Side chains at the interface between a nanobody and a Zobellviridae protein

The target was a coil containing protein from unclassified Zobellviridae: MFSKDTNIIRGHSEREVERKVKEFIYVREESRDEEWEAHPEGVQYQPARLFGHKPWFCVVSRVKSDV

The starting binder was a nanobody of 124 residues: EVQLLESGGGEVQPGGSLRLSCAASGFTISDDRMSWYRQAPGKQREWVSTIYESGSTRYAESVKGRFTISRDNAKNTLYLQMSSLRAEDTAVYYCATLLSTRPPGSNFPIARYWGQGTLVTVKP

Structure prediction before any mutation:
């Protein structure tokens, strides 16, 4: 599920998703000057048939600039 | 509880230097990436520099060669040495980190923690 302002980061474990989320946020800020945040639910688990072989996920959203 | 406290801001002339400090508590700064950001009046907050767990560093293009990020692990303190300051460097500077927490009975939240900022003013 993709949009310009929301992404779902998936992985095989909690730690993998945590690492990917941190990397996604840092890269977007460092390379694109885009501020992103993880949703407050954090890293969550859903059965593999909903997400293939990657049942762990975290939703991230772009923070809107309010200048 | 996680706290970040910036200090060292002030007013300088163009070409001047300042060193900013960010005292951290509630976590060990060498265990996570630490970053500096800045926000000029009426502008979007922008990334300035990051020091990684390894000690490796990265900088925004606008500050390369003029700013140096560092840390003192014994004092749990992050620094930003600023040199050759320009008017466009005027901003509130924030230190920040992205941490995971594990409250009992909940998912693993990933949250960004910010300090309250320290103002740097470079006179025109």
């Amino acid at each position: 599920m993709f949009s310009k302002d929301t992404n779902i980061i998936r992985g095989h474990s909690e730690r993998e998703v945590e690492r990917k989320v941190k990397e996604f946020i840092y890269v977007r800020e460092e390379s694109r000057d885009e501020e992103w945040e993880a949703h407050p639910e954090g890293v969550q688990y859903q059965p593999a048939r909903l997400f293939g072989h990657k049942p762990w996920f975290c939703v991230v959203s772009r923070v809107k600039s309010d200048v | 509880e996680v706290q970040l406290l910036e200090s060292g801001g002030g007013e300088v002339q163009p070409g001047g230097s300042l060193r900013l400090s960010c005292a951290a508590s509630g976590f060990t700064i060498s265990d996570d990436r630490m970053s500096w950001y800045r926000q000029a009046p009426g502008k979007q907050r922008e990334w300035v520099s990051t020091i990684y767990e390894s000690g490796s560093t990265r900088y925004a293009e606008s500050v390369k060669g003029r700013f140096t990020i560092s840390r003192d692990n014994a004092k749990n303190t992050l620094y930003l040495q600023m040199s050759s300051l320009r008017a466009e460097d005027t901003a509130v500077y924030y230190c920040a980190t992205l941490l995971s927490t594990r409250p009992p009975g909940s998912n693993f939240p990933i949250a960004r923690y910010w300090g309250q900022g320290t103002l740097v003013t470079v006179k025109p």

The site centred on a largely acidic target helix, from about Glu14 to Glu30, with a strand and loops beside it. The binder's CDR3 lay against target Glu18, Val21, Lys22, Ile25 and Tyr26 and reached Val43, while its CDR2 and framework met target Glu29 and Glu30. Numbering here is sequential along each chain and follows no antibody scheme. All structures and binding effects were computed, and none was measured. Each round made swaps in the baseline, the best binder up to that point.

Round 1 paired Arg33 to Lys with Ser100 to Asp. Arg33, in CDR1, had formed a salt bridge with target Glu23 and leaned on Tyr26, while Ser100, in CDR3, had hydrogen-bonded to target Glu18. The result was a predicted loss. No reliable pose emerged, but Asp100 may have been repelled by that glutamate.

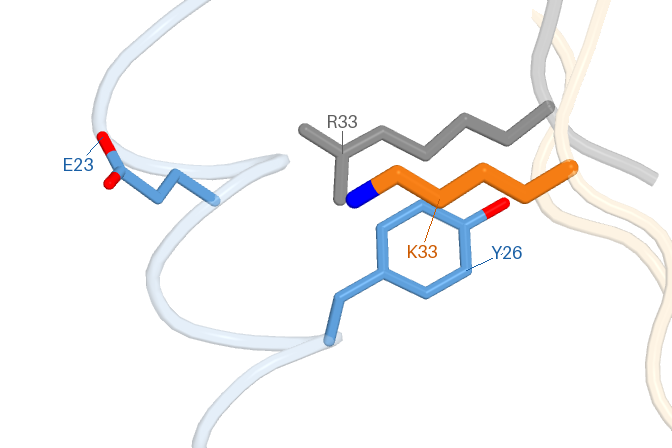
Arg33 to Lys near target Glu23 and Tyr26, with the old side chain gray, the new one orange and target residues blue. Only one of the repeated predictions is pictured each time, with dashes for its possible hydrogen bonds; the text counts only contacts that most of the models share.

Round 2 combined Leu98 to Asn with Ile110 to Tyr, both in CDR3. Leu98 had rested against target Lys22, Ile25 and Tyr26, and Ile110 against target Glu18 and Val21. The variant was predicted to bind worse. Its placement was uncertain, and either swap could have disturbed the nonpolar fit along the helix.

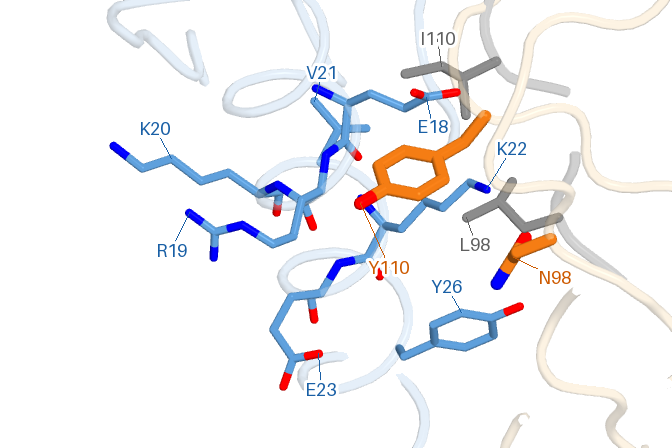
Leu98 to Asn and Ile110 to Tyr, overlaid on the baseline pose near target Glu18, Val21, Lys22 and Tyr26.

Round 3 changed only the contact with target Glu18 and Val21, through Ile110 to Asp. The predicted effect was negative. The complex could not be modelled with confidence, though a carboxylate would plausibly sit badly between an acid and a hydrophobic side chain.

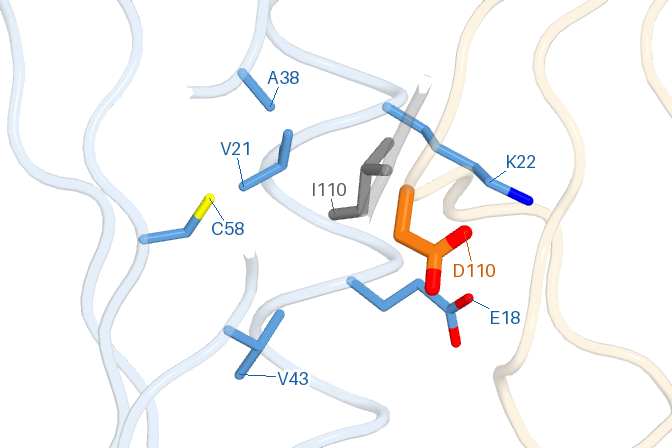
Ile110 to Asp, overlaid on the baseline pose near target Glu18, Val21, Lys22 and Ala38.

Round 4 tried Ile110 to Thr at the same contact. This was predicted to be deleterious, again without a dependable pose. Threonine is uncharged and branched like isoleucine, so the position probably needed nonpolar surface as well.

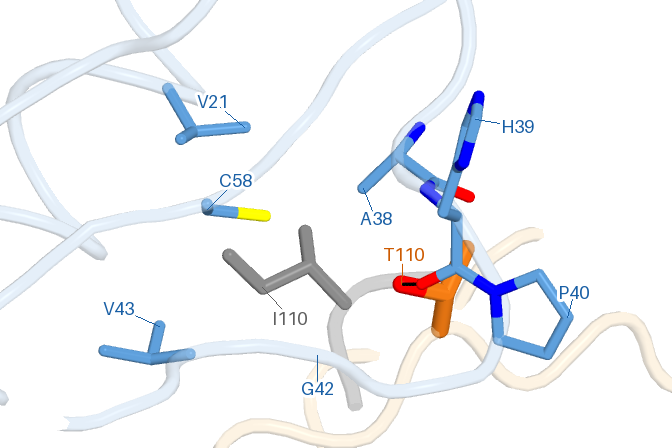
Ile110 to Thr near target Val21, Ala38 and Val43.

Round 5 made the swap Arg33 to Phe, replacing the partner of target Glu23 and Tyr26. It was predicted to be neutral, and the starting design remained the baseline. The new contacts were uncertain, but the tie suggested that the salt bridge contributed little.

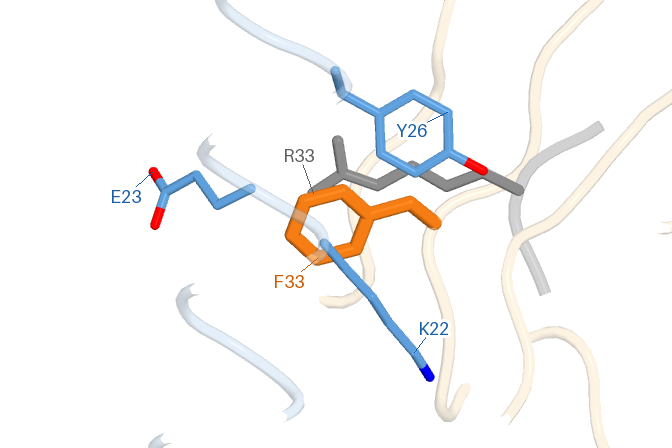
Arg33 to Phe beside target Lys22, Glu23 and Tyr26.

Round 6 tested Pro109 to Leu in CDR3, where proline had only grazed target Pro40 and Gly42. There was a large predicted gain, and this variant became the baseline. Leucine itself just brushed target Pro40, Glu41 and Gly42. Elsewhere, binder Arg102 traded an unfavorable approach to target Arg15 for a salt bridge with Glu14. Binder Ser100 gained a hydrogen bond to target Lys22, and the backbone of binder Trp47 bonded to target Asp33. Removing proline's backbone constraint may have let the loop settle better.

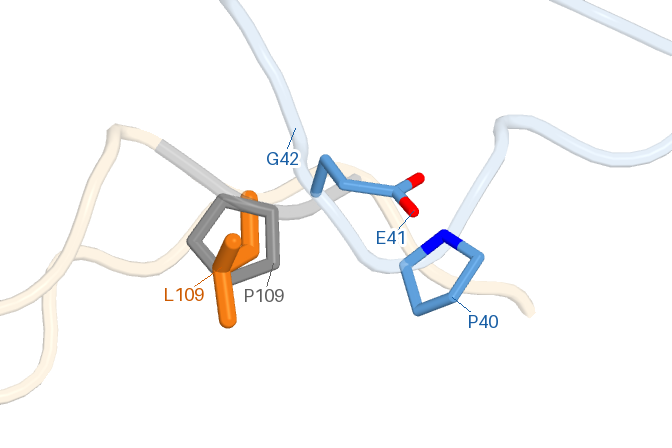
Pro109 to Leu beside target Pro40, Glu41 and Gly42.

Round 7 brought together Asp32 to Glu, Arg33 to Val and Ala111 to Lys. Asp32 had formed a salt bridge with target Lys22, Arg33 had met target Glu23 and Tyr26, and Ala111 had no lasting partner. The set was predicted to be beneficial and was carried forward. Val33 kept the contact with target Tyr26, Glu32 scarcely reached target Lys22, and Lys111 found no steady partner. Binder Tyr52 also settled against target Glu30. The CDR1 salt bridges thus seemed dispensable, although no single swap could be credited.

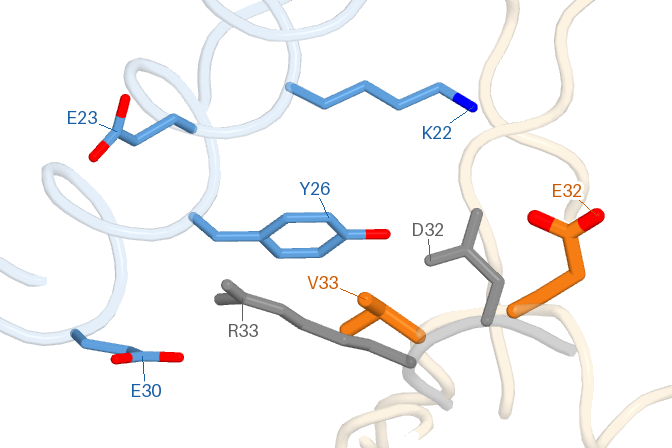
Asp32 to Glu and Arg33 to Val near target Lys22, Glu23, Tyr26 and Glu30.

Round 8 examined Leu98 to Phe, at the contact with target Lys22, Ile25 and Tyr26. A predicted loss followed. The ring still met target Ile25 and Tyr26, but the contact with Lys22 and the hydrogen bond from the binder backbone to Tyr26 disappeared. Binder Ile110 also lost touch with target Lys22, suggesting that the extra bulk displaced the loop.

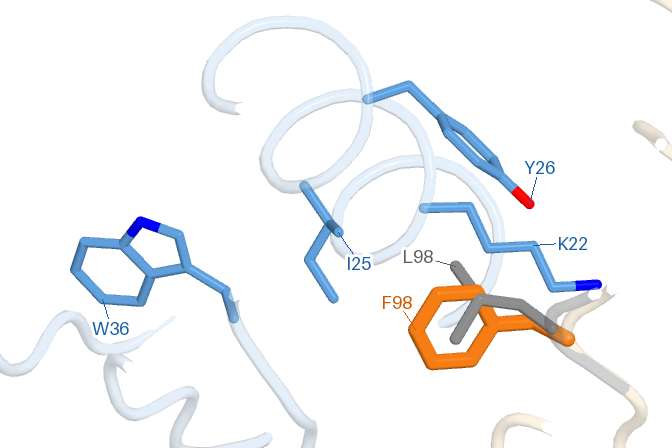
Leu98 to Phe among target Lys22, Ile25, Tyr26 and Trp36.

Round 9 joined Arg58 to Asn in CDR2 with Arg112 to Trp in CDR3. The arginines had formed salt bridges with target Glu30 and Glu29, respectively, and Arg112 had also bonded to the backbone of target Trp36. Predicted binding was about unchanged, so the baseline stayed. Asn58 hydrogen-bonded to target Glu30, while Trp112 kept the backbone bond and lay against target Ile25, Tyr26 and Glu37. Binder Ser35, Trp47 and Thr50 gained hydrogen bonds to target Glu29, perhaps helping to offset the lost charges.

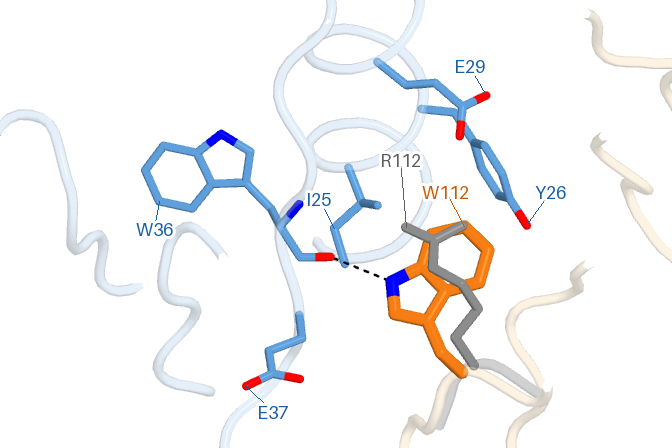
Arg112 to Trp among target Ile25, Tyr26, Glu29, Trp36 and Glu37.

Round 10 applied Arg102 to Tyr to the CDR3 residue paired with target Glu14. The predicted effect was neutral, and the swap was not kept. Tyrosine made only faint contact there, so this salt bridge alone probably did not explain round 6.

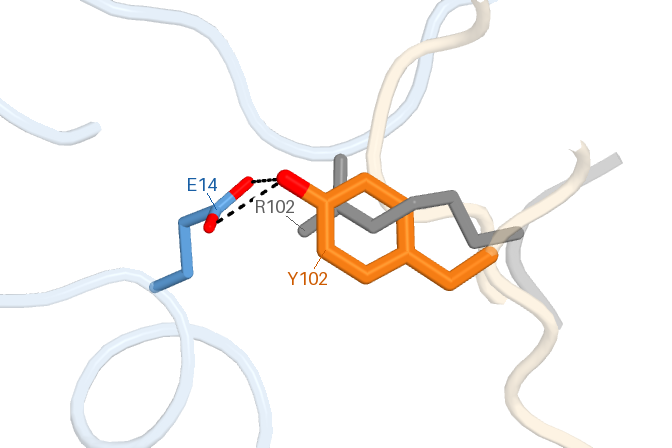
Arg102 to Tyr beside target Glu14.

Round 11 combined Ser100 to Trp, Asn107 to Lys and Ile110 to Trp. Ser100 had hydrogen-bonded to target Glu18 and Lys22, and Asn107 to the backbone of target Glu41. Ile110 had nestled among target Glu18, Val21, Lys22 and Ala38. The variant was predicted to bind far worse. Both tryptophans touched the helix and some new contacts formed, but the hydrogen bonds at binder positions 100 and 107 vanished. So did the salt bridge to target Glu14 and the backbone pairing of binder Phe108 with target Val43. The large rings may have pushed CDR3 out of register.

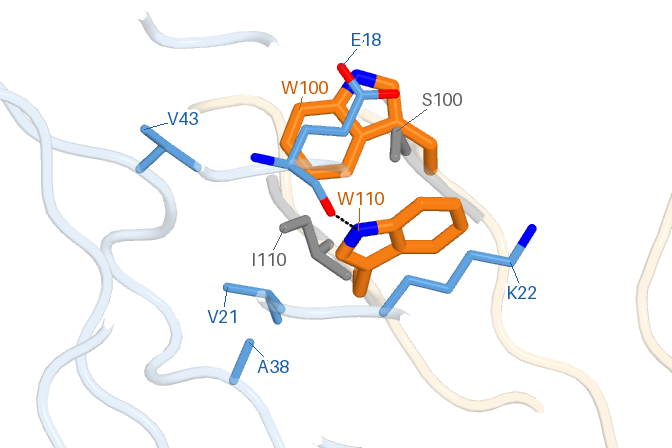
Ser100 to Trp and Ile110 to Trp near target Glu18, Val21, Lys22, Ala38 and Val43.

Round 12 made the swaps Ser100 to Arg, Leu109 to Val and Arg112 to Asn. Ser100 had engaged target Glu18 and Lys22, Leu109 had skimmed the target loop around Glu41, and Arg112 had held target Glu29 and Trp36. The predicted loss was large. With no trustworthy pose, it could not be traced to a particular swap or contact.

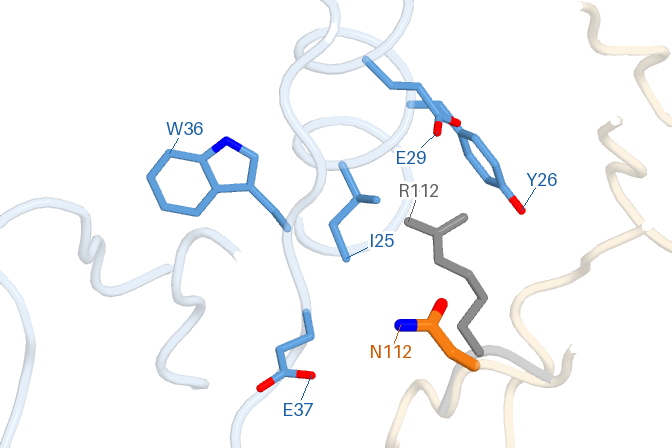
Arg112 to Asn, overlaid on the baseline pose near target Ile25, Tyr26, Glu29 and Trp36.

Round 13 tried Thr50 to Pro in CDR2, where threonine had lightly touched target Glu30. It was predicted to be neutral and was set aside. Proline made no stable contact, and binder Tyr52 lost its hold on target Glu30. A salt bridge between binder Glu32 and target Lys22 may have compensated.

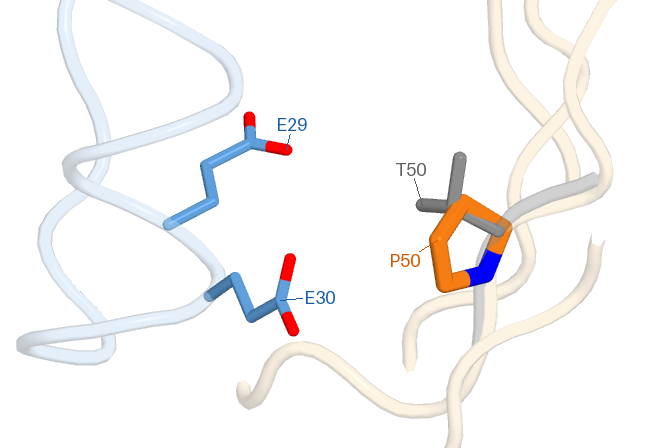
Thr50 to Pro near target Glu29 and Glu30.

Round 14 altered the same light contact through Thr50 to Asp. Neither gain nor loss was predicted, and the baseline stood. Aspartate only brushed target Tyr26, perhaps staying too far from the nearby glutamates for repulsion to matter.

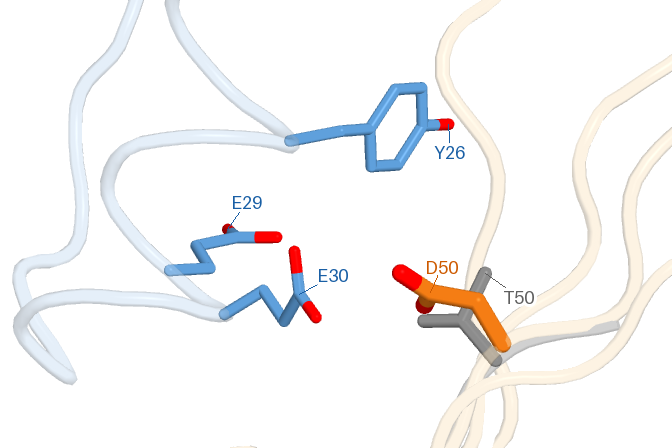
Thr50 to Asp near target Tyr26, Glu29 and Glu30.

Round 15 tested Phe108 to Asn in CDR3. Phenylalanine had lain against target Glu18 and Val43, pairing backbone to backbone with the latter. The variant was predicted to bind about as well and was not adopted. Asparagine kept the pairing and hydrogen-bonded to target Glu14 and Glu18, while binder Ser100 lost its bond to Glu18. The backbone seemed to matter more here than the ring.

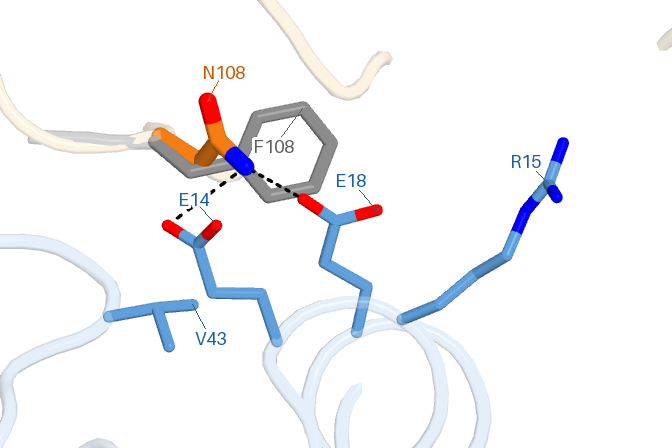
Phe108 to Asn among target Glu14, Arg15, Glu18 and Val43.

Round 16 introduced Arg58 to Tyr, at a salt bridge with target Glu30. The predicted effect was neutral, leaving the baseline in place. Tyrosine still rested on that glutamate, and the backbone of binder Val33 gained a hydrogen bond to target Tyr26. As in round 9, charge at position 58 appeared optional.

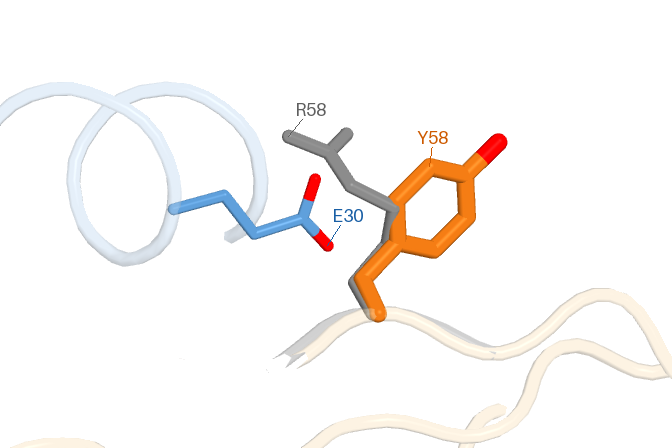
Arg58 to Tyr beside target Glu30.

Round 17 paired Thr50 to Arg with Phe108 to Leu. Thr50 had hardly reached target Glu30, while Phe108 had contacted target Glu18 and Val43. The variant was predicted to bind better and became the baseline. Arg50 formed salt bridges with target Glu29 and Glu30, lay against Tyr26 and hydrogen-bonded to its backbone. Leu108 kept the old contacts and added target Glu14. Binder Trp47 lost its bond to target Asp33, and binder Tyr52 its packing against target Glu30. A long cationic side chain plausibly reached acids that the shorter ones could not engage, but neither swap was tested alone.

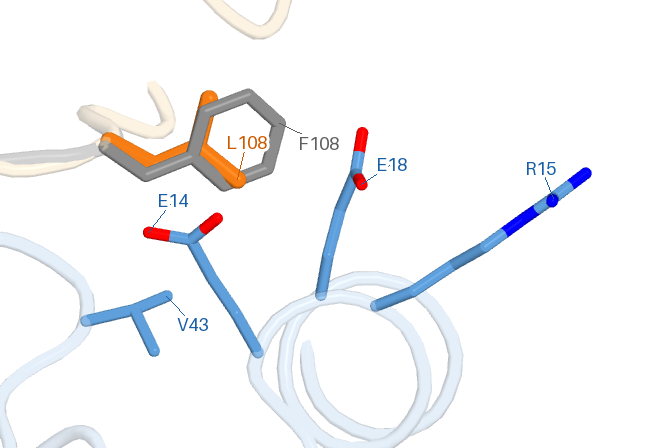
Phe108 to Leu among target Glu14, Arg15, Glu18 and Val43.

The round 17 variant was the best overall and was predicted to bind far better than the start. It carried Asp32 to Glu, Arg33 to Val, Thr50 to Arg, Phe108 to Leu, Pro109 to Leu and Ala111 to Lys.

Its sequence was: EVQLLESGGGEVQPGGSLRLSCAASGFTISDEVMSWYRQAPGKQREWVSRIYESGSTRYAESVKGRFTISRDNAKNTLYLQMSSLRAEDTAVYYCATLLSTRPPGSNLLIKRYWGQGTLVTVKP

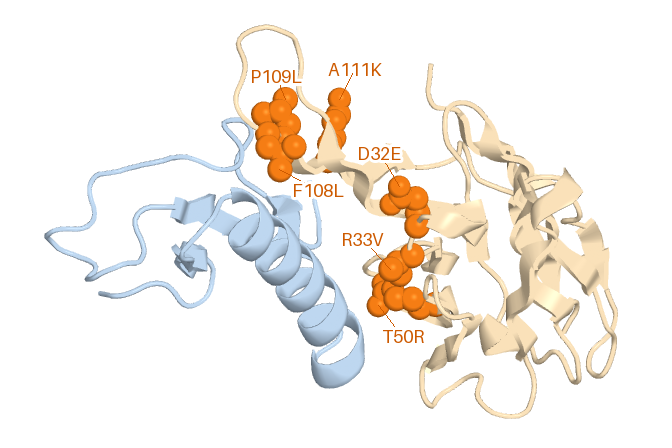
The final complex, with the target pale blue, the binder pale orange and side chains that differ from the start as orange spheres.

Against this target, the predictions favored medium-sized aliphatic residues on the helix, namely binder Leu98 and Ile110. They also favored leucine over proline at 109, a small hydrogen-bonding residue at 100, and backbone pairing between position 108 and target Val43. Around target Glu29 and Glu30, the preferred design placed cationic Arg50 and Arg112 alongside Tyr37, Trp47 and Tyr52, although the evidence for positions 100 and 112 and for Arg50 came from combined swaps. Salt bridges from binder positions 32, 33, 58 and 102 appeared replaceable. The predictions argued against polar or aromatic replacements at 98 and 110 and, less firmly, against bulky or charged residues at 100.